# Nanobody design against a DUF1320 domain-containing protein

The target was a DUF1320 domain-containing protein from a Nitrososphaeria archaeon.

Target sequence: MYVRYASKSMVIERLVPNPSERLEFENIYGADIESKLQAADAFIDAMLQGYVDVPLNDPPRILMEAAADCAAALFLFDRKDVESARELMARCEKLVEVFRSRFRYFGLAGATE

Starting nanobody, numbered sequentially along the chain: QVQLVESGGGSVQAGGSLRLSCAASGNISSIYNMGWFRQGPGKEREGVASILTSDGSTYYTDSVKGRFTISQDNAKNTIYLQMNSLKPEDTAMYFCAGSRTDLPGGIFQGLYKYWGRGTQVTVSS

The two are predicted to dock like this:
Amino acid sequence: MYVRYASKSMVIERLVPNPSERLEFENIYGADIESKLQAADAFIDAMLQGYVDVPLNDPPRILMEAAADCAAALFLFDRKDVESARELMARCEKLVEVFRSRFRYFGLAGATE
Amino acid sequence: QVQLVESGGGSVQAGGSLRLSCAASGNISSIYNMGWFRQGPGKEREGVASILTSDGSTYYTDSVKGRFTISQDNAKNTIYLQMNSLKPEDTAMYFCAGSRTDLPGGIFQGLYKYWGRGTQVTVSS
């Protein structure tokens, strides 16, 4: 399944700051990271519902960064590092909030009655 | 907070052995992975070995496999690194590190939150 907001490398860079360790990390955990990116895309689309039409054809950098943060957070939740995961999830949510703040909520306005 | 204190470093001739210890104290219940890292002269810090605190499973970097052994004594909240067949390239400052992340298949520096001050190991030829 294709991931449209962020890449595996963006997630791995957050988890493994040392470039020389990234290939081994990807070999071991790459499939897990891909699964978390799919979940992060769905989570971001849910947070954008009612503010913009989803999915976005050309997502801006801020949403790419949010997706990488969210995917990294989901990975760390599975690996029991709840404190680090919460920090990254909060960053993800804040980035999405900043993006959507430039739009009015229209979800209820779209209802026919 | 968590405190990690290394001991057992020193100087030894090539072919010799050393045993490093790392005692953990403080709020350690959320540490799922303990490991040893090292930093040689002019080099980046690299992972050496790790152990999961729950089941004792271990991981080693290729350069030390067969020569180094990581182990734990959960009653003392201590991990050890038995270093055999030491080589001059093993010369480094050795650091104990702890992670809240349960990662059984590797040793990745950015996932270790707690660090000791290090103990020097010098291997002369």
């Amino acid at each position: 399944m294709y991931v449209r907001y962020a890449s595996k490398s963006m997630v791995i860079e957050r988890l493994v700051p040392n470039p020389s360790e990234r290939l081994e990390f990807e070999n071991i955990y790459g499939a897990d990271i891909e699964s978390k990116l799919q979940a992060a895309d769905a989570f971001i689309d849910a947070m954008l519902q009612g503010y913009v039409d989803v999915p976005l054809n050309d997502p801006p950098r801020i949403l790419m960064e949010a997706a990488a943060d969210c995917a990294a957070a989901l990975f760390l939740f599975d690996r029991k590092d709840v404190e680090s995961a919460r920090e990254l999830m909060a960053r993800c949510e804040k980035l999405v909030e900043v993006f959507r703040s430039r739009f009015r909520y229209f979800g209820l306005a779209g209802a026919t009655e | 907070q968590v405190q990690l204190v290394e001991s057992g470093g020193g100087s030894v001739q090539a072919g010799g052995s050393l045993r490093l210890s790392c005692a953990a104290s403080g709020n350690i219940s959320s540490i799922y992975n303990m490991g040893w890292f090292r930093q040689g002269p002019g080099k980046e810090r690299e992972g050496v070995a790790s152990i999961l605190t729950s089941d004792g499973s271990t991981y080693y970097t290729d350069s030390v496999k067969g020569r180094f052994t990581i182990s734990q004594d959960n009653a003392k909240n201590t991990i050890y690194l038995q270093m055999n067949s030491l080589k001059p390239e093993d010369t480094a400052m050795y650091f104990c590190a702890g992670s809240r992340t349960d990662l059984p298949g590797g040793i990745f520096q950015g996932l270790y939150k707690y660090w000791g001050r290090g103990t020097q190991v010098t291997v002369s030829s």

All structures and effects on binding described here were computed from predicted models of the complex, not measured.

## The CDR3 loop

The first mutant, L103G in CDR3, was predicted to weaken binding. Neither it nor the starting design had a reliable placement on the target, so no contact explained the cost of removing this hydrophobic side chain.

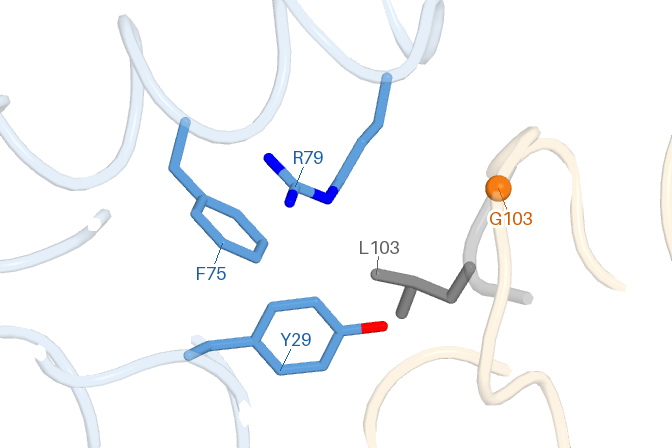
L103G near target Y29, F75 and R79, with the old side chain in gray, the new in orange and target residues in blue. Throughout, dashed lines are the polar contacts of just the one model drawn; some don't hold up in repeat predictions, and the text doesn't count them.

T101G, in the same loop, was disfavored by the calculation. Glycine may have made the loop more flexible, but the binding geometry remained unresolved.

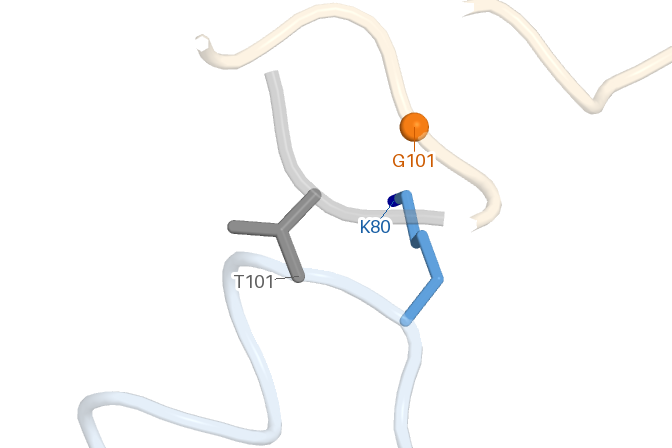
T101G near target K80, with the old binder laid onto the new pose.

Together, G105I and F108I were expected to reduce affinity. They put branched aliphatic side chains in place of a glycine and an aromatic ring, without producing a dependable pose.

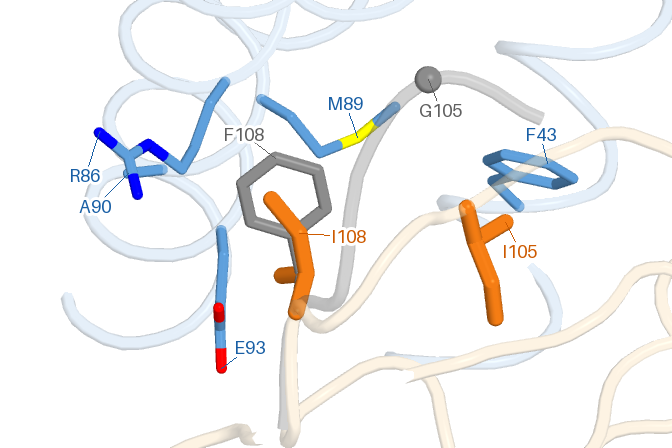
G105I and F108I near target F43, R86, M89, A90 and E93, with the old binder laid onto the new pose.

F108N was also predicted to weaken binding. The exchange of a nonpolar ring for a polar amide could not be traced to any contact, and the starting design remained the running best.

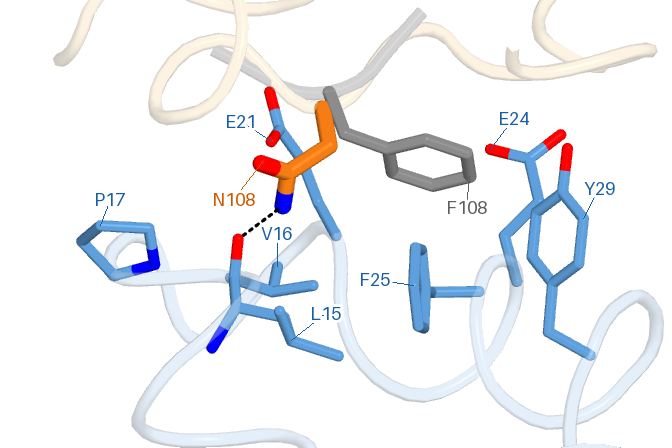
F108N near target L15, V16, P17, E21, E24, F25 and Y29.

## CDR2 and the middle of CDR3

Y59R in CDR2, combined with T101V, was expected to enhance affinity. A defined interface emerged, in which binder R59 formed a salt bridge with target E24 and binder V101 packed against target L76, R79 and D81. Arginine complemented an acidic residue, while valine offered threonine's shape without its hydroxyl, so either could have helped. Both edits entered the running best.

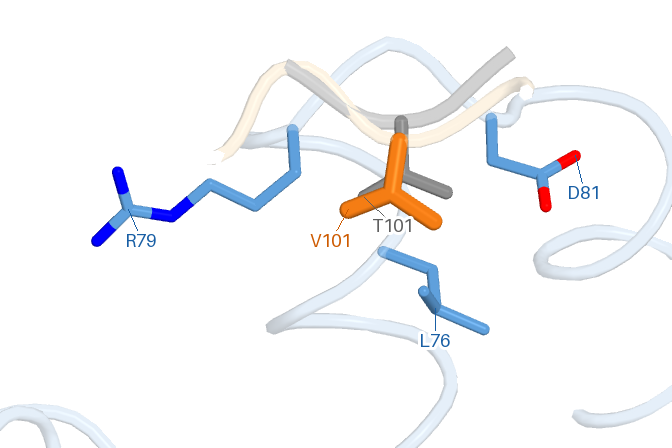
T101V beside target L76, R79 and D81.

The calculation strongly disfavored L103E with L111S. Binder L103 had rested on target Y29 and F75, and binder L111 had grazed target L15 and F25. The mutant could no longer be placed reliably, perhaps because polar groups suited these largely nonpolar surfaces poorly.

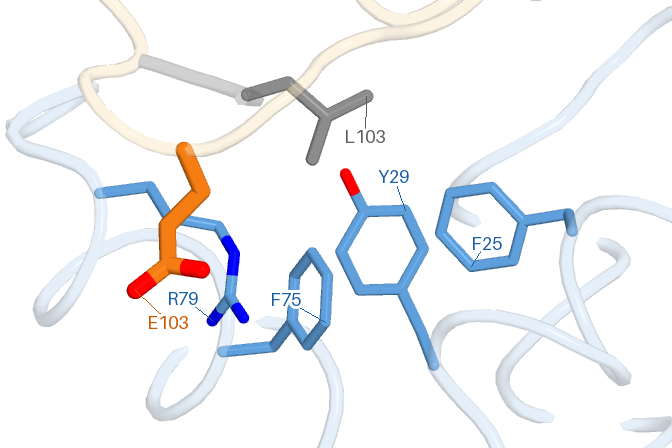
L103E beside target F25, Y29, F75 and R79.

Y32D in CDR1, paired with G105N, was predicted to weaken binding greatly. Binder Y32 had packed on target K80, and the backbone of binder G105 had hydrogen-bonded to target Y29. Although aspartate might have attracted the lysine, the pose became uncertain, and neither edit could be singled out.

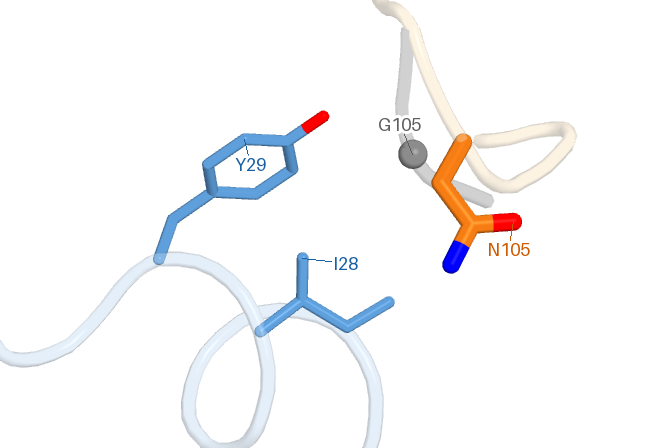
G105N beside target I28 and Y29.

L103F with L111Y was expected to reduce affinity sharply. Aromatic rings replaced the same two leucines, and again no dependable pose remained. Fit therefore seemed to matter as well as hydrophobicity at one or both positions.

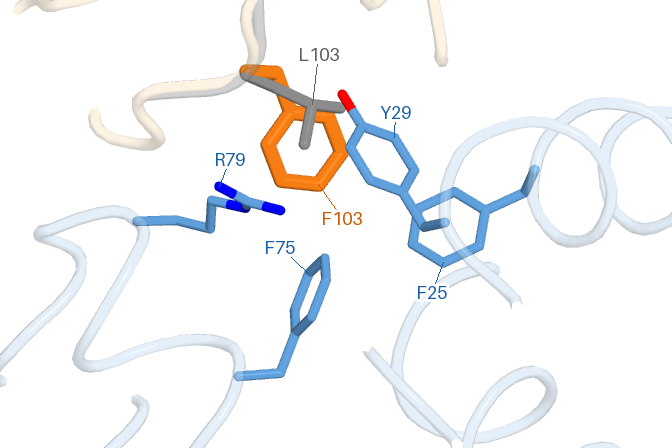
L103F beside target F25, Y29, F75 and R79.

## CDR1 and target K80

Y32H was predicted to strengthen binding greatly. Like tyrosine, histidine packed on target K80, and elsewhere binder L111 gained packing against target V16. The smaller ring may have let the nanobody settle more closely, although the contacts only partly explained so large a gain. H32 was carried forward in the running best.

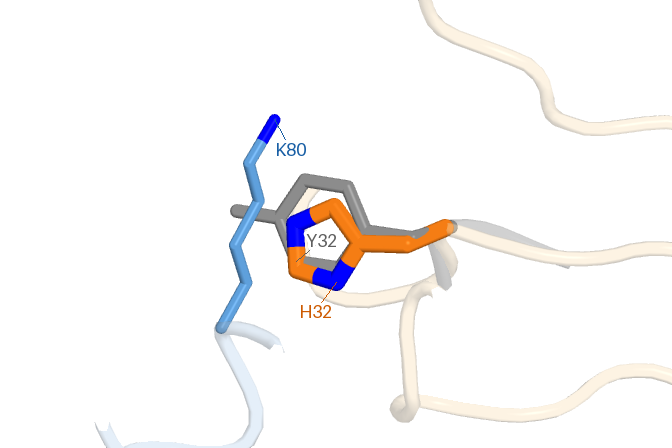
Y32H beside target K80.

## The target surface from E21 to Y29

F108Y was strongly disfavored by the calculation. Binder F108 had lain against target E21, E24, F25 and I28, along a helix, whereas the mutant had no reliable placement. The added hydroxyl may have lacked room or a hydrogen-bonding partner.

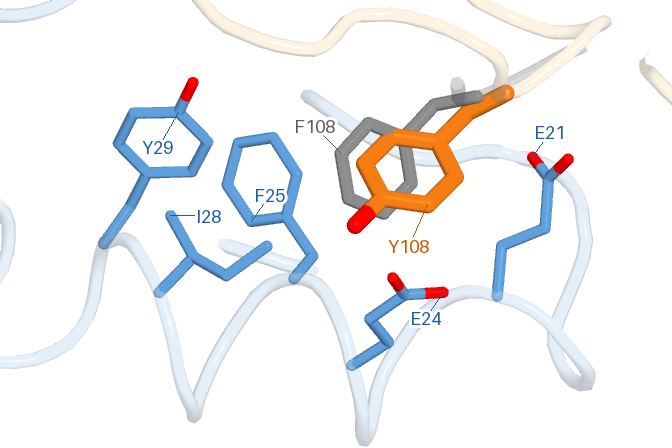
F108Y laid onto the earlier design's pose, beside target E21, E24, F25, I28 and Y29.

For G105L, the prediction was much weaker binding. Glycine had hydrogen-bonded through its backbone to target Y29, and with leucine the whole pose became uncertain. A bulky, branched side chain may have fitted poorly there.

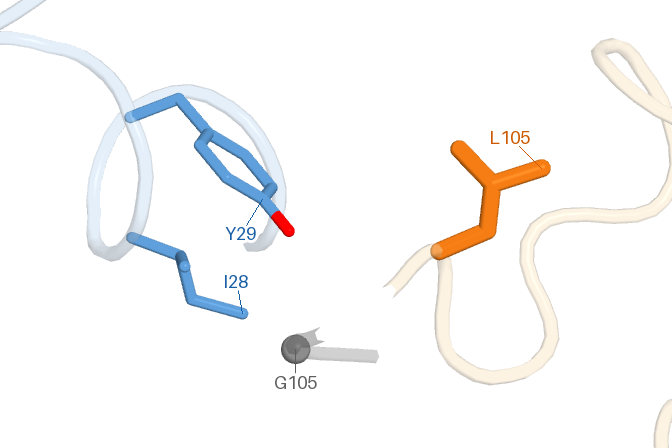
G105L laid onto the earlier design's pose, beside target I28 and Y29.

## The target surface from L76 to E83

The double reversion H32Y and V101T was expected to reduce affinity greatly. Tyrosine still packed on target K80. Threonine kept its contact with target R79 and hydrogen-bonded to target D81, but lost valine's packing on target L76 and D81. Binder R100, G110 and L111 each lost a contact too. Since Y32H alone had been so favorable, its reversal could have accounted for much of the loss.

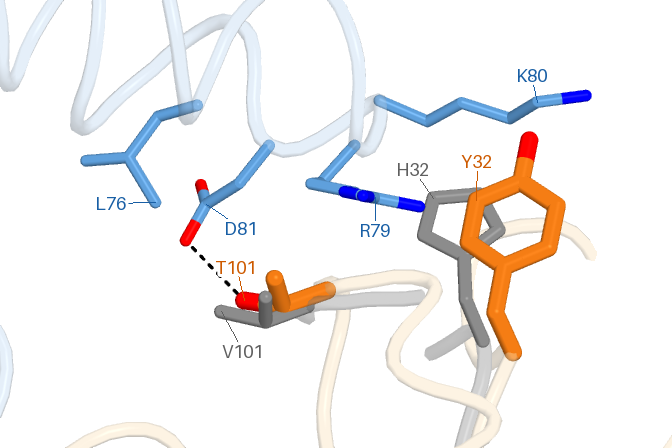
V101T and H32Y beside target L76, R79, K80 and D81.

R100Y, in CDR3, was predicted to weaken binding markedly. Arginine had packed on target D81 and E83 and formed salt bridges with both. Tyrosine kept only the packing on D81, and binder L111 lost its contact with target V16. This acidic patch appeared to need a positive charge.

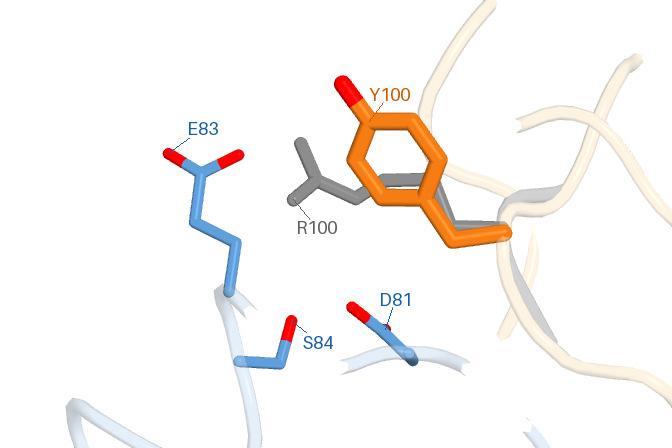
R100Y beside target D81, E83 and S84.

## CDR3 around target I28 and Y29

G105I with F108L was heavily disfavored by the calculation. Glycine's backbone bond to target Y29 and phenylalanine's broad helical contact gave way to an unresolved pose. Branching at binder position 105, loss of the flat ring at 108, or both could have been responsible.

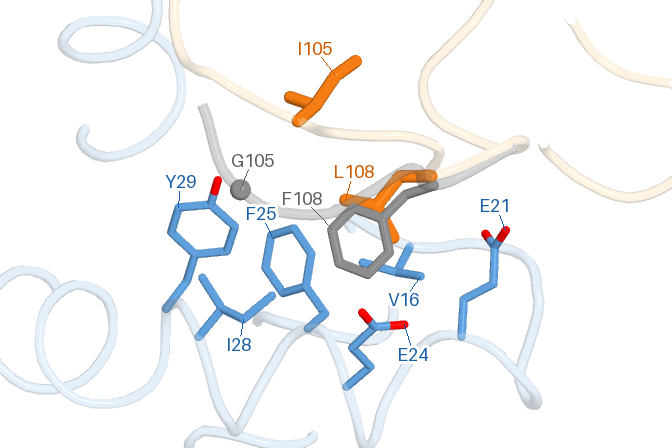
G105I and F108L laid onto the earlier design's pose, beside target V16, E21, E24, F25, I28 and Y29.

G106Q was expected to reduce affinity substantially. Glycine had only brushed target I28, and glutamine made no lasting contact. Binder G105 also lost its bond to target Y29, binder F108 its packing on target I28, and binder L111 its packing on target V16. These scattered losses suggested that glycine maintained the loop's shape.

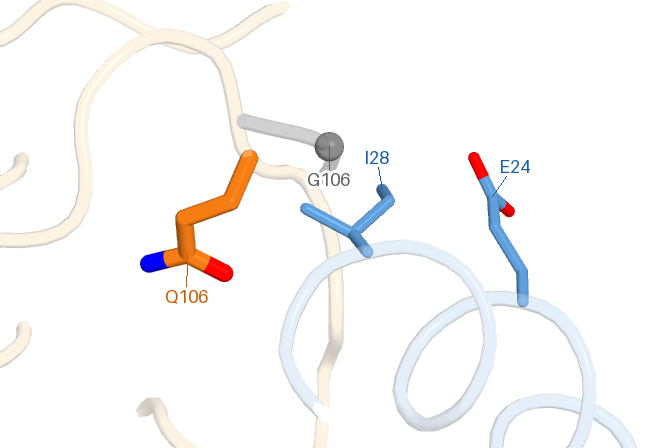
G106Q near target E24 and I28.

R59K with P104I was predicted to weaken binding. By then binder R59 had no steady target contact, and lysine made none either. Isoleucine packed on target Y29 and R79, which proline had only skimmed, and formed a backbone hydrogen bond to Y29. Binder L111 shifted from target V16 to L15, while binder L103 lost target F75 and binder G110 lost its bond to target E21. Removing the rigid proline may have traded local gains for a poorer overall fit.

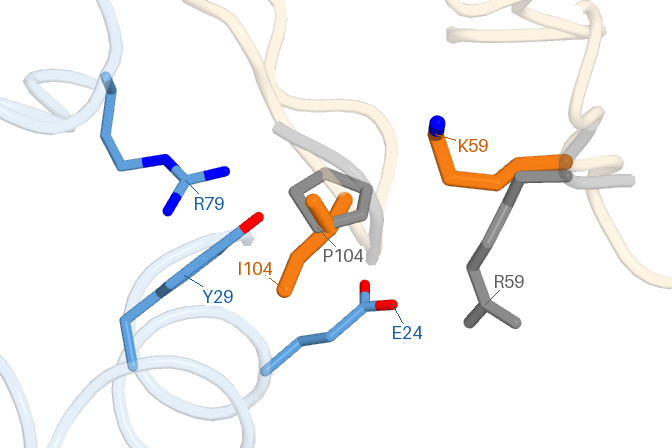
P104I and R59K with target E24, Y29 and R79.

The calculation favored D102A with G105K. Alanine gave up a salt bridge to target K80 but kept the packing on target R79 and K80 and the backbone-to-backbone hydrogen bond with R79. Lysine preserved the backbone bond to target Y29 and added packing on target I28, while binder P104 settled against Y29. Lysine's flexible, unbranched chain may have fitted where leucine had not, though the gain could not be assigned to either edit. Both joined the running best.

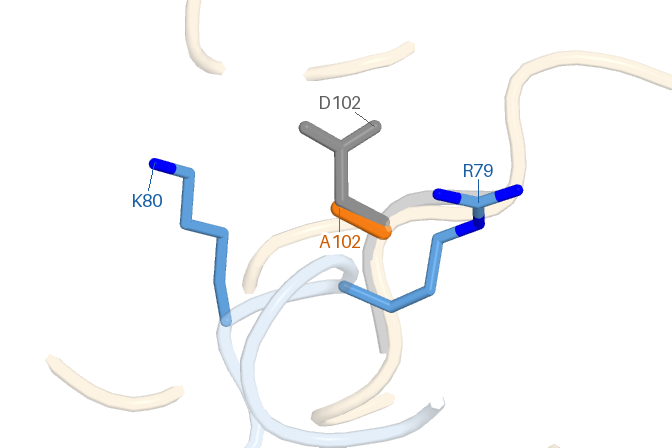
D102A beside target R79 and K80.

## Binder position 100 and the acidic patch

R100K with L103G was expected to reduce affinity severely. Binder R100 had bridged target D81 and E83, and binder L103 had packed among target F25, Y29, F75 and R79. The mutant had no trustworthy pose. Lysine conserved the charge, so the deleted leucine side chain was the likelier cause.

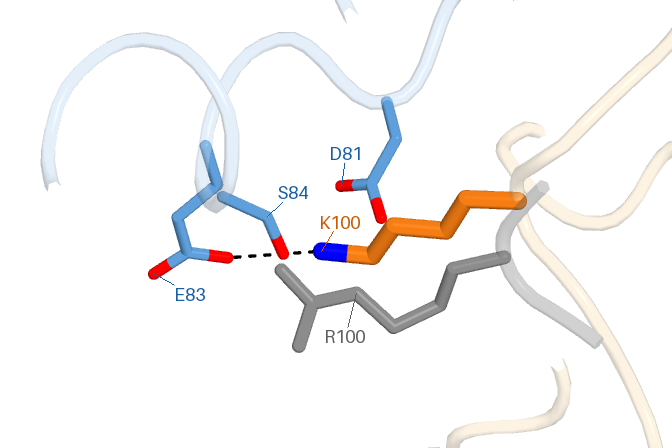
R100K beside target D81, E83 and S84.

R100K with Q109L was predicted to leave binding essentially unchanged. Lysine reproduced arginine's packing on target D81 and its salt bridges to D81 and E83, and leucine retained glutamine's backbone hydrogen bond to target E21. This supported L103G as the source of the preceding loss. Neither edit was adopted.

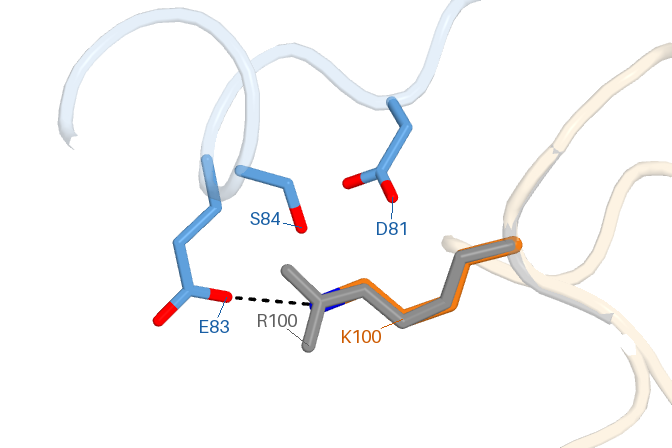
R100K with target D81, E83 and S84.

## What the target wants from a binder

The best design carried Y32H, Y59R, T101V, D102A and G105K. It had a confidently modelled interface and was predicted to bind far more strongly than the start.

Final sequence: QVQLVESGGGSVQAGGSLRLSCAASGNISSIHNMGWFRQGPGKEREGVASILTSDGSTRYTDSVKGRFTISQDNAKNTIYLQMNSLKPEDTAMYFCAGSRVALPKGIFQGLYKYWGRGTQVTVSS

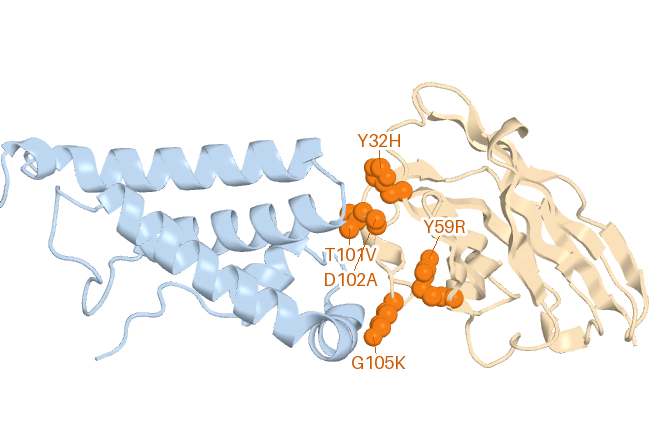
The final complex, with the target in pale blue, the binder in pale orange and side chains that differ from the start as orange spheres.

The predictions favored an interface carried mainly by CDR3. Its nonpolar core was binder L103 against target F25, Y29, F75 and R79, and binder F108 against target E21, E24, F25 and I28. Binder V101 added packing on target L76, and binder L111 on target V16. At the polar edge, the calculations favored arginine or lysine at binder position 100, facing target D81 and E83. They also favored histidine over tyrosine at binder position 32, where it finally both packed on target K80 and hydrogen-bonded to its backbone.

Backbone hydrogen bonds linked binder 102 to target R79, binder 105 to target Y29, and binder 109 and 110 to target E21. Some of these positions allowed a choice of side chain: alanine or aspartate at 102, lysine or glycine at 105, and glutamine or leucine at 109.

The predictions argued against removing the charge at binder position 100, replacing F108 even with tyrosine, putting a branched residue at 105, or giving up G106. Every mutant that altered L103 or P104 was disfavored as well, although most carried a second edit.